# Mutating a nanobody against a Methanobacterium HEAT repeat protein

The target is a PBS lyase HEAT domain repeat-containing protein from Methanobacterium, possibly a single domain of it.

Target sequence: MEMDEKDVAGLIENLNDPDWDVRNYIADILVKIGEPAINPLIKALKNDDLDIRMEAARVLGRIGNKKALTPLIGALKDEDVNFRKQAASAINKIIDKGTVPK

Starting nanobody, numbered sequentially along the chain: QVQLQESGGGSVQAGGSLRLSCVASGSTSNIILTDWYRQAPGKQRELVAGILINGDTRYGDFVKGRFTISRDNAKNTVYLQMDSLKPEDTAVYYCAATVLLSEDDYETYWGHGTQVTVSS

The two are predicted to dock like this:
Amino acid sequence: MEMDEKDVAGLIENLNDPDWDVRNYIADILVKIGEPAINPLIKALKNDDLDIRMEAARVLGRIGNKKALTPLIGALKDEDVNFRKQAASAINKIIDKGTVPK
Amino acid sequence: QVQLQESGGGSVQAGGSLRLSCVASGSTSNIILTDWYRQAPGKQRELVAGILINGDTRYGDFVKGRFTISRDNAKNTVYLQMDSLKPEDTAVYYCAATVLLSEDDYETYWGHGTQVTVSS
Repeated sequence: MEMDEKDVAGLIENLNDPDWDVRNYIADILVKIGEPAINPLIKALKNDDLDIRMEAARVLGRIGNKKALTPLIGALKDEDVNFRKQAASAINKIIDKGTVPK
Repeated sequence: QVQLQESGGGSVQAGGSLRLSCVASGSTSNIILTDWYRQAPGKQRELVAGILINGDTRYGDFVKGRFTISRDNAKNTVYLQMDSLKPEDTAVYYCAATVLLSEDDYETYWGHGTQVTVSS
């Protein structure tokens, strides 16, 4: 199941849709794409649009791939408190997915 | 490598308070998340509270404002203040620290646990 980089970038650029249902639908598609969406989503963590940054962090947390961990830790330094909280939530989700008690 | 030592457990009457401590030693500079988990007999382990490297905190739904996680970086210690304790809080409480090993890799280290017993 191969996705064109252009198609993924287009989905990401619409993560700021004013309609909550449209944002969730796009986010669900990106999660189902999985690995191919990770690097474009990591890039979106630096987008000028706050809504895109927040949704990128949320989707990366849902994918749960540890590749996003260091970029999300970097996002914890962002000026926007809501984006920092979303990045923290994503980090927690990634770590929880891999955590096993000994 | 990180070693964790919990302390502060014990027996208390319902409505009472306890403060748990988790002291980290070893290569502590790369700890990105410290959590408290608990496990009661016959139950699955569950998250109690966590504190992320930037200070953001999280709590299990059952906490409902009764517990507070905090951190003293100078002492490499994370605390769990437990107020308004109930008999259902009776469990072994574990500290867990997640350490970033490299850009794409992490590992979680666990303490041996401290018993909390709340009597009605």

All structures and effects on binding described here are computed, not measured.

## D56T

D56, in the nanobody's CDR2, rests against the target's A88. With threonine in its place, predicted affinity increases, and this mutant becomes the reference.

T56 keeps the A88 contact, while the binder's L52 loses touch with the target's L76. An uncharged side chain with a methyl group probably suits a small hydrophobic neighbor like alanine better than a carboxylate does.

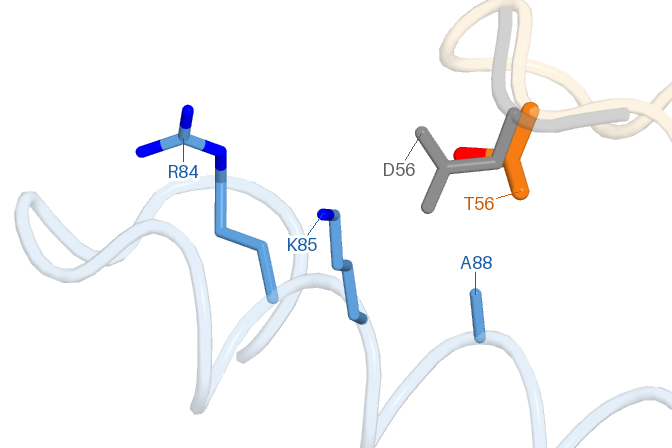
D56T near the target's R84, K85 and A88, with the old side chain in gray, the new one in orange and target residues in blue. Throughout, dashed lines are the polar contacts of just the one model drawn; only those that persist from model to model count as bonds in the text.

## R58Y

Also in CDR2, R58 lies against the target's N92 and forms a salt bridge with its D96. Tyrosine here is predicted to weaken binding sharply, so the reference stays.

The mutant cannot be placed reliably on the target. Tyrosine has no positive charge to offer D96, which may account for part of the loss.

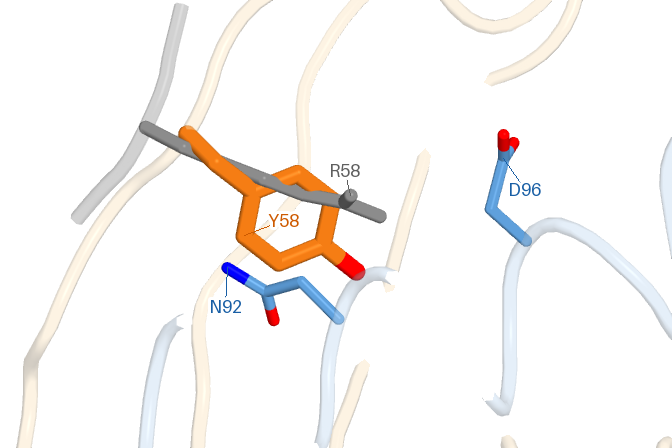
R58Y with the target's N92 and D96.

## L52M

In the reference, CDR2's L52 contacts the target's A88. Swapping in methionine leaves predicted affinity about the same, and the mutation is not kept.

M52 reaches the target's L76 and I91 as well as A88, and the binder's I32 and L100 pick up the target's L69 and I73, respectively. The flexible side chain seems to fit, but the added contacts bring no clear benefit.

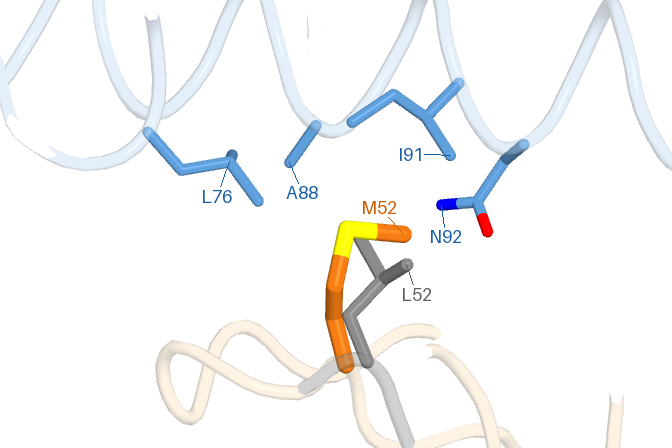
L52M among the target's L76, A88, I91 and N92.

## N54I + Y106L

N54 in CDR2 touches the target's L76, while Y106 in CDR3 lies across its K66, L69 and I95. When both are replaced, predicted affinity decreases steeply, and neither change is carried forward.

No dependable binding geometry emerges. Leucine may be a poor substitute for a broad aromatic ring, but the pair cannot tell us which mutation is responsible.

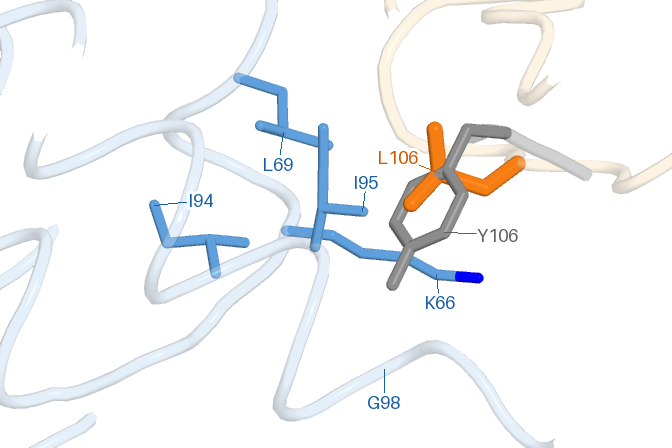
Y106L with the target's K66, L69, I94, I95 and G98.

## Y106Q

Here Y106 alone changes, trading the ring that covers the target's K66, L69 and I95 for a polar amide. The mutation is predicted to weaken binding greatly and is dropped.

Q106 holds on to L69 only. This patch, made of aliphatic side chains and the greasy stem of a lysine, apparently needs more hydrophobic surface than glutamine supplies.

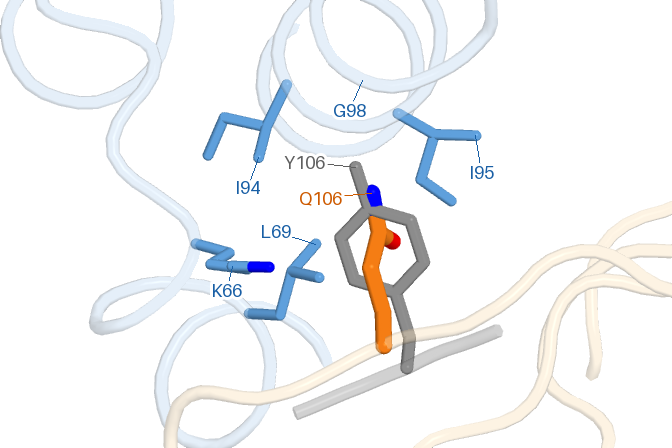
Y106Q beside the target's K66, L69, I94, I95 and G98.

## T98V + Y106F

In CDR3, T98 touches the target's I95, and Y106 touches its K66, L69 and I95. Each mutation removes a hydroxyl while largely preserving shape. Together they are predicted to strengthen binding, giving a new reference that also carries D56T.

V98 stays on I95, and F106 retains the tyrosine's contacts and adds the target's G98. Less polar side chains around I95 plausibly cost less to bury, though the gain cannot be assigned to either one.

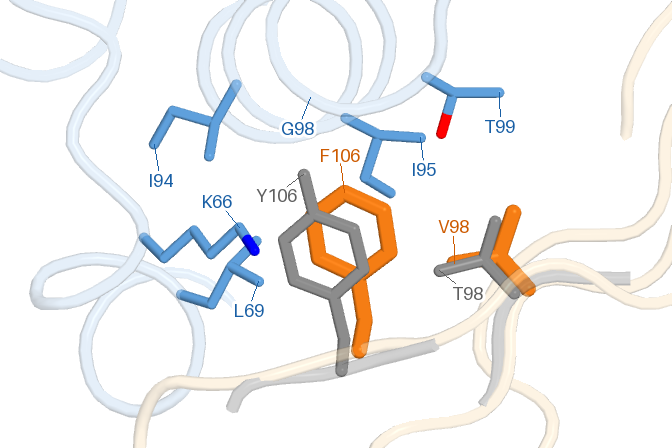
T98V + Y106F with the target's K66, L69, I94, I95, G98 and T99.

## R58L + F106Y

This mutant replaces R58, partner to the target's N92 and D96, and returns the hydroxyl to F106, which sits on the target's K66, L69, I95 and G98. Predicted affinity decreases by a wide margin, and the reference is unchanged.

The nanobody shifts on the target. L58 touches A88 and N92 but has no salt bridge, and Y106 gives up G98 and hydrogen bonds to the D96 backbone. The binder's D35 and Y37 engage the target's K97, while its I32 and L33 leave I95. The new contacts seem a poor trade for the old, and either mutation could contribute.

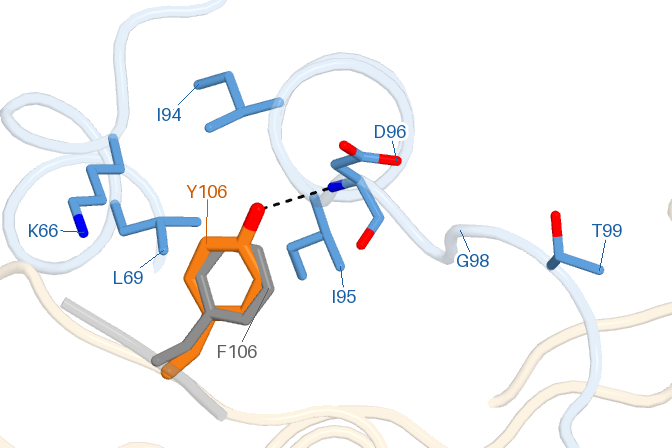
F106Y near the target's K66, L69, I95, D96 and G98.

## T108V

T108 in CDR3 rests on the target's T99 and hydrogen bonds to it. Valine makes no appreciable difference to predicted affinity and is not adopted.

V108 only grazes T99, and the binder's I32 loses contact with the target's I95. The hydrogen bond appears to be worth little, perhaps because water can satisfy the same groups.

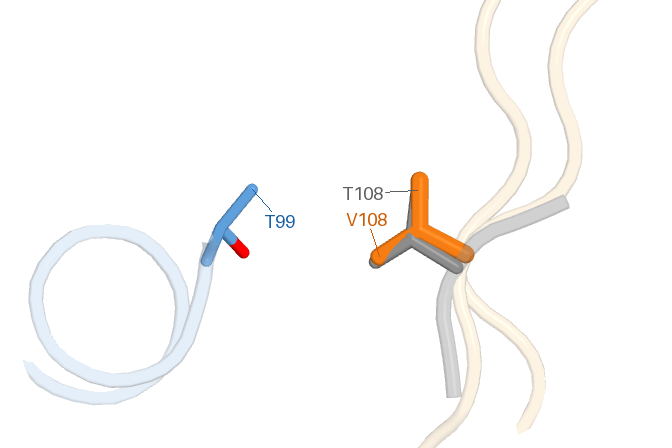
T108V next to the target's T99.

## N54L

The binder's N54 contacts the target's L76, and this mutation makes that a leucine pair. It is predicted to weaken binding, so asparagine stays.

L54 still touches L76, and the contacts do not explain the decline. A hydrophobic neighbor evidently does not guarantee that a hydrophobic replacement will help.

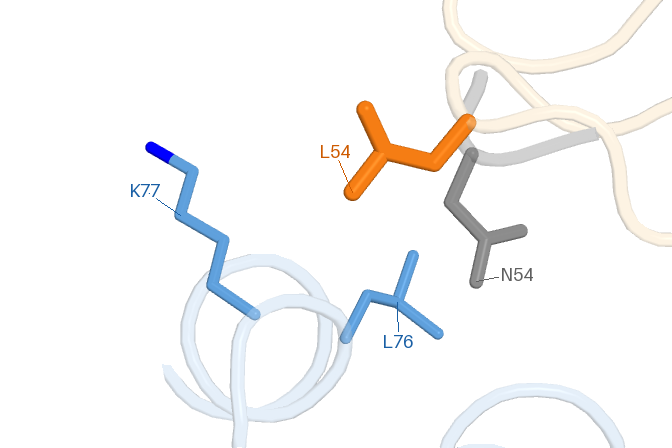
N54L with the target's L76 and K77.

## L33R

L33, in CDR1, leans on the target's I95. With arginine there, predicted affinity increases, and L33R joins D56T, T98V and Y106F in the reference.

R33 preserves the I95 contact while adding a hydrogen bond to the target's N92 and a salt bridge with its D96. Arginine likely suits this boundary between hydrophobic and polar surface because its stem can do leucine's job while its charged tip reaches further.

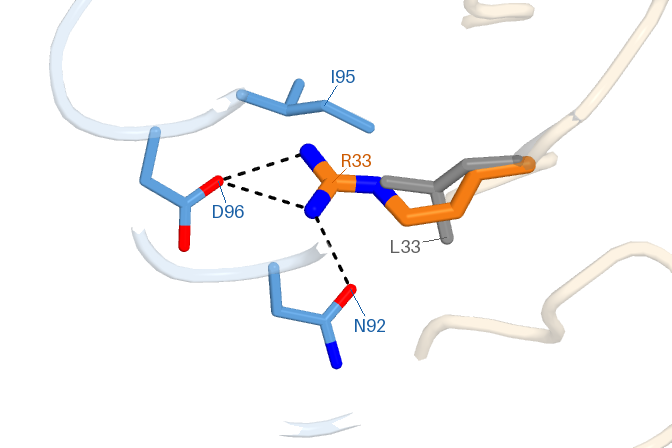
L33R with the target's N92, I95 and D96.

## R58L

R58 now shares the target's N92 and D96 with R33. Changing only R58 to leucine is predicted to weaken binding, and the arginine is retained.

L58 keeps N92 but loses the salt bridge. New contacts from the binder's R45 to the target's K102, and from L52 to the target's I91, do not compensate. R33 apparently cannot stand in for R58.

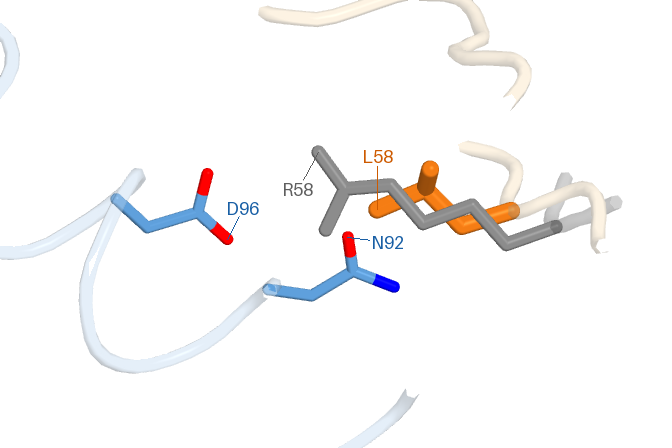
R58L beside the target's N92 and D96.

## T108L

In the current reference, T108 makes only glancing contact with the target's T99. Predicted affinity holds about steady with the larger leucine, which is not carried forward.

L108 is just as marginal. The binder's F106 gains the target's T99, while L100 loses the target's L69. Together with the valine result, this suggests that position 108 contributes little.

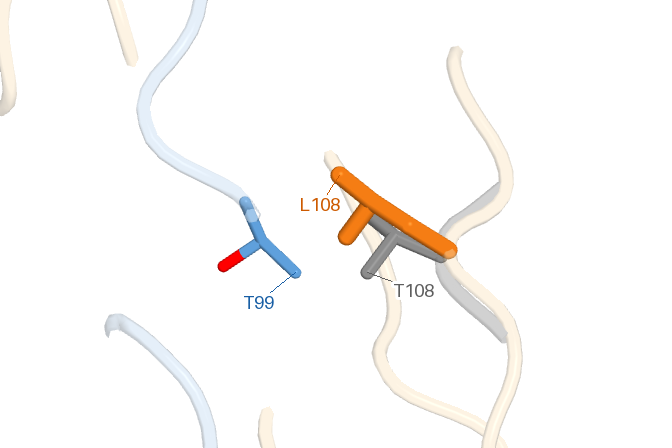
T108L near the target's T99.

## R33L + L52F

R33 engages the target's N92, I95 and D96, and L52 touches its A88. Reverting the first to leucine and enlarging the second to phenylalanine is predicted to weaken binding severely. The reference stands.

L33 merely brushes N92 and I95. F52 spreads over the target's L76, A88, I91 and N92, and the binder's N54 and R58 gain hydrogen bonds, but I32 and L100 lose hydrophobic contacts. Undoing L33R probably explains some of the drop, and the bulky ring may also push neighboring loops out of place.

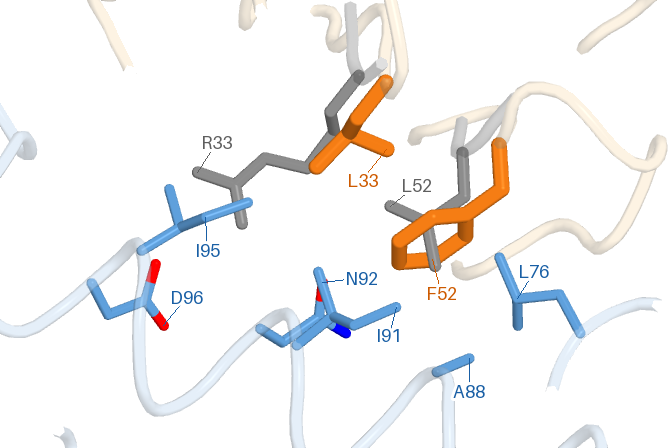
R33L + L52F with the target's L76, A88, I91, N92, I95 and D96.

## R58F

Phenylalanine is next to replace R58 at the target's N92 and D96. Predicted affinity decreases, so it is set aside.

F58 contacts N92, and the binder's R45 gains the target's K102, but the salt bridge from position 58 is gone. As with leucine, hydrophobic bulk seems unable to replace the charge.

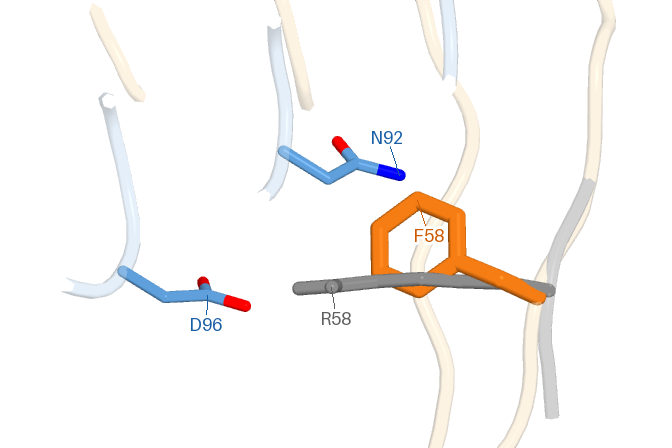
R58F with the target's N92 and D96.

## R58E

This mutation reverses the charge of R58, which touches the target's N92 and pairs with its D96. Glutamate is predicted to weaken binding and is not kept.

E58 touches and hydrogen bonds to N92, but it puts a negative charge close to D96. Repulsion may add to the cost, although the common thread in every replacement at 58 is the missing salt bridge.

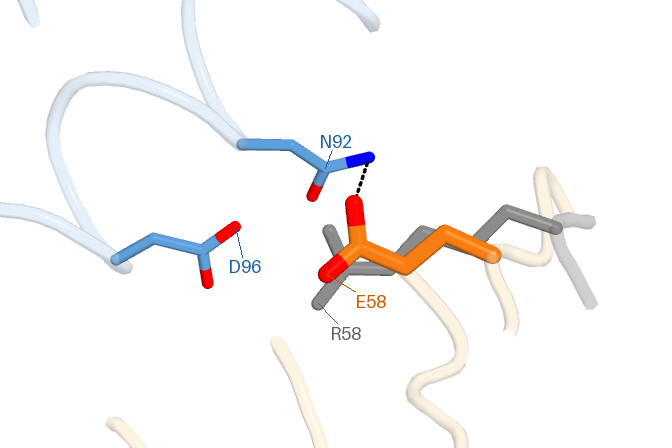
R58E near the target's N92 and D96.

## R33S + L100V

Two side chains shrink: R33, which contacts the target's N92, I95 and D96, and CDR3's L100, which contacts its L69. Predicted affinity decreases, leaving the reference in place.

S33 hardly reaches I95 and makes neither polar interaction, while V100 only skims the target's T70 and I73. The binder's F106 also loses I95, despite contacts gained by Y37, R45 and L52. Both replacements may be too short, but their effects cannot be separated.

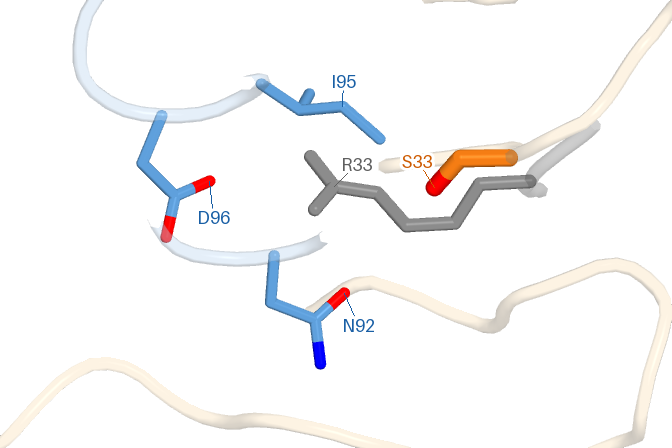
R33S with the target's N92, I95 and D96.

## S102A

S102 in CDR3 makes light contact with the target's T70. Alanine leaves predicted affinity essentially unchanged, and serine stays.

A102 has no lasting contact with the target. Hydrogen bonding to T70 passes from the binder's E103 to D104, and F106 loses the target's K66. The loop seems able to rearrange here at little cost.

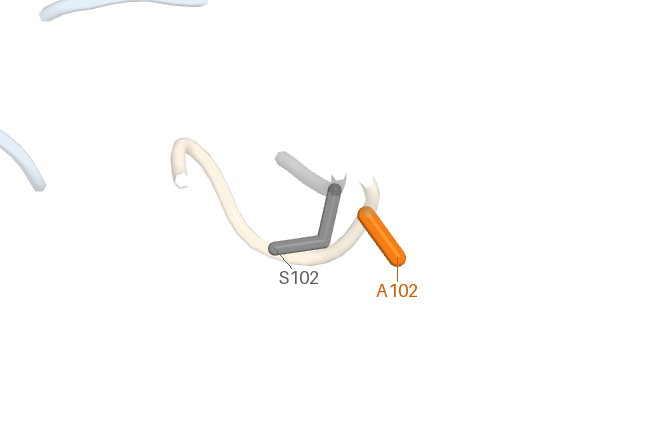
S102A, with no target residue close enough to be drawn.

## L52Y + N54I

In CDR2, L52 touches the target's A88 and N54 its L76. Replacing them with tyrosine and isoleucine is predicted to weaken binding drastically, and neither is kept.

The complex can no longer be modelled with confidence. Both mutants containing N54I end this way, and both with an aromatic at 52 fare very poorly, but neither change is ever tested alone.

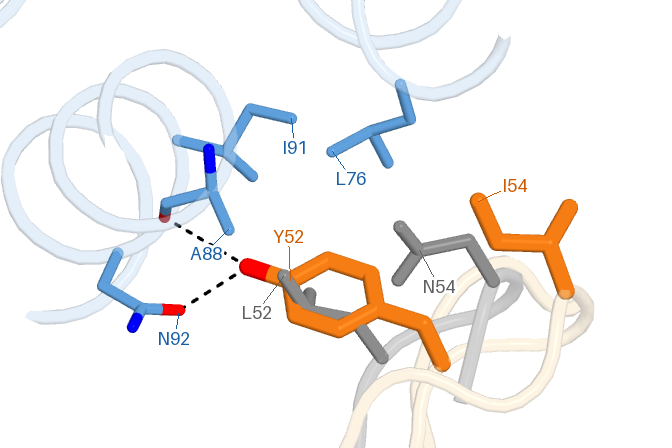
L52Y + N54I with the target's L76, A88, I91 and N92.

## What this target wants from a binder

The best design is L33R + D56T + T98V + Y106F. Its interface is modelled with confidence, and its predicted affinity is far higher than the starting nanobody's.

Final sequence: QVQLQESGGGSVQAGGSLRLSCVASGSTSNIIRTDWYRQAPGKQRELVAGILINGTTRYGDFVKGRFTISRDNAKNTVYLQMDSLKPEDTAVYYCAAVVLLSEDDFETYWGHGTQVTVSS

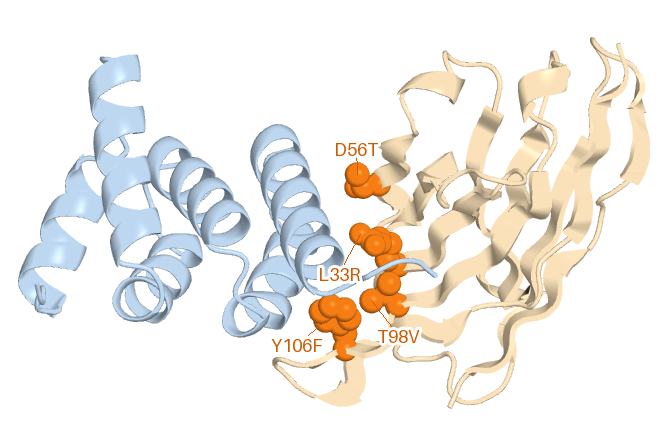
The final complex, with the target in pale blue, the binder in pale orange and the side chains that differ from the start as orange spheres.

The predictions favor hydrophobic cover for the target's L69, I73 and I95, supplied by the binder's I32, V98, L100 and F106. An aromatic ring at 106 looks important, with phenylalanine alongside V98 the best combination tried. They also favor arginine at both 33 and 58, facing the target's N92 and D96.

Near the target's A88, neutral threonine is preferred to aspartate at 56, and leucine or methionine serves at 52. Beside the target's L76, asparagine remains the best residue tried at 54. Positions 102 and 108 tolerate the substitutions tried without benefit. The binder's R45, E103 and D105 contact the target's P101, T70 and K66, respectively, but are never varied.

The predictions argue against giving up either arginine, putting glutamine at 106 or putting leucine at 54. Aromatics at 52, isoleucine at 54 and leucine at 106 are also suspect, though the evidence against them comes only from double mutants.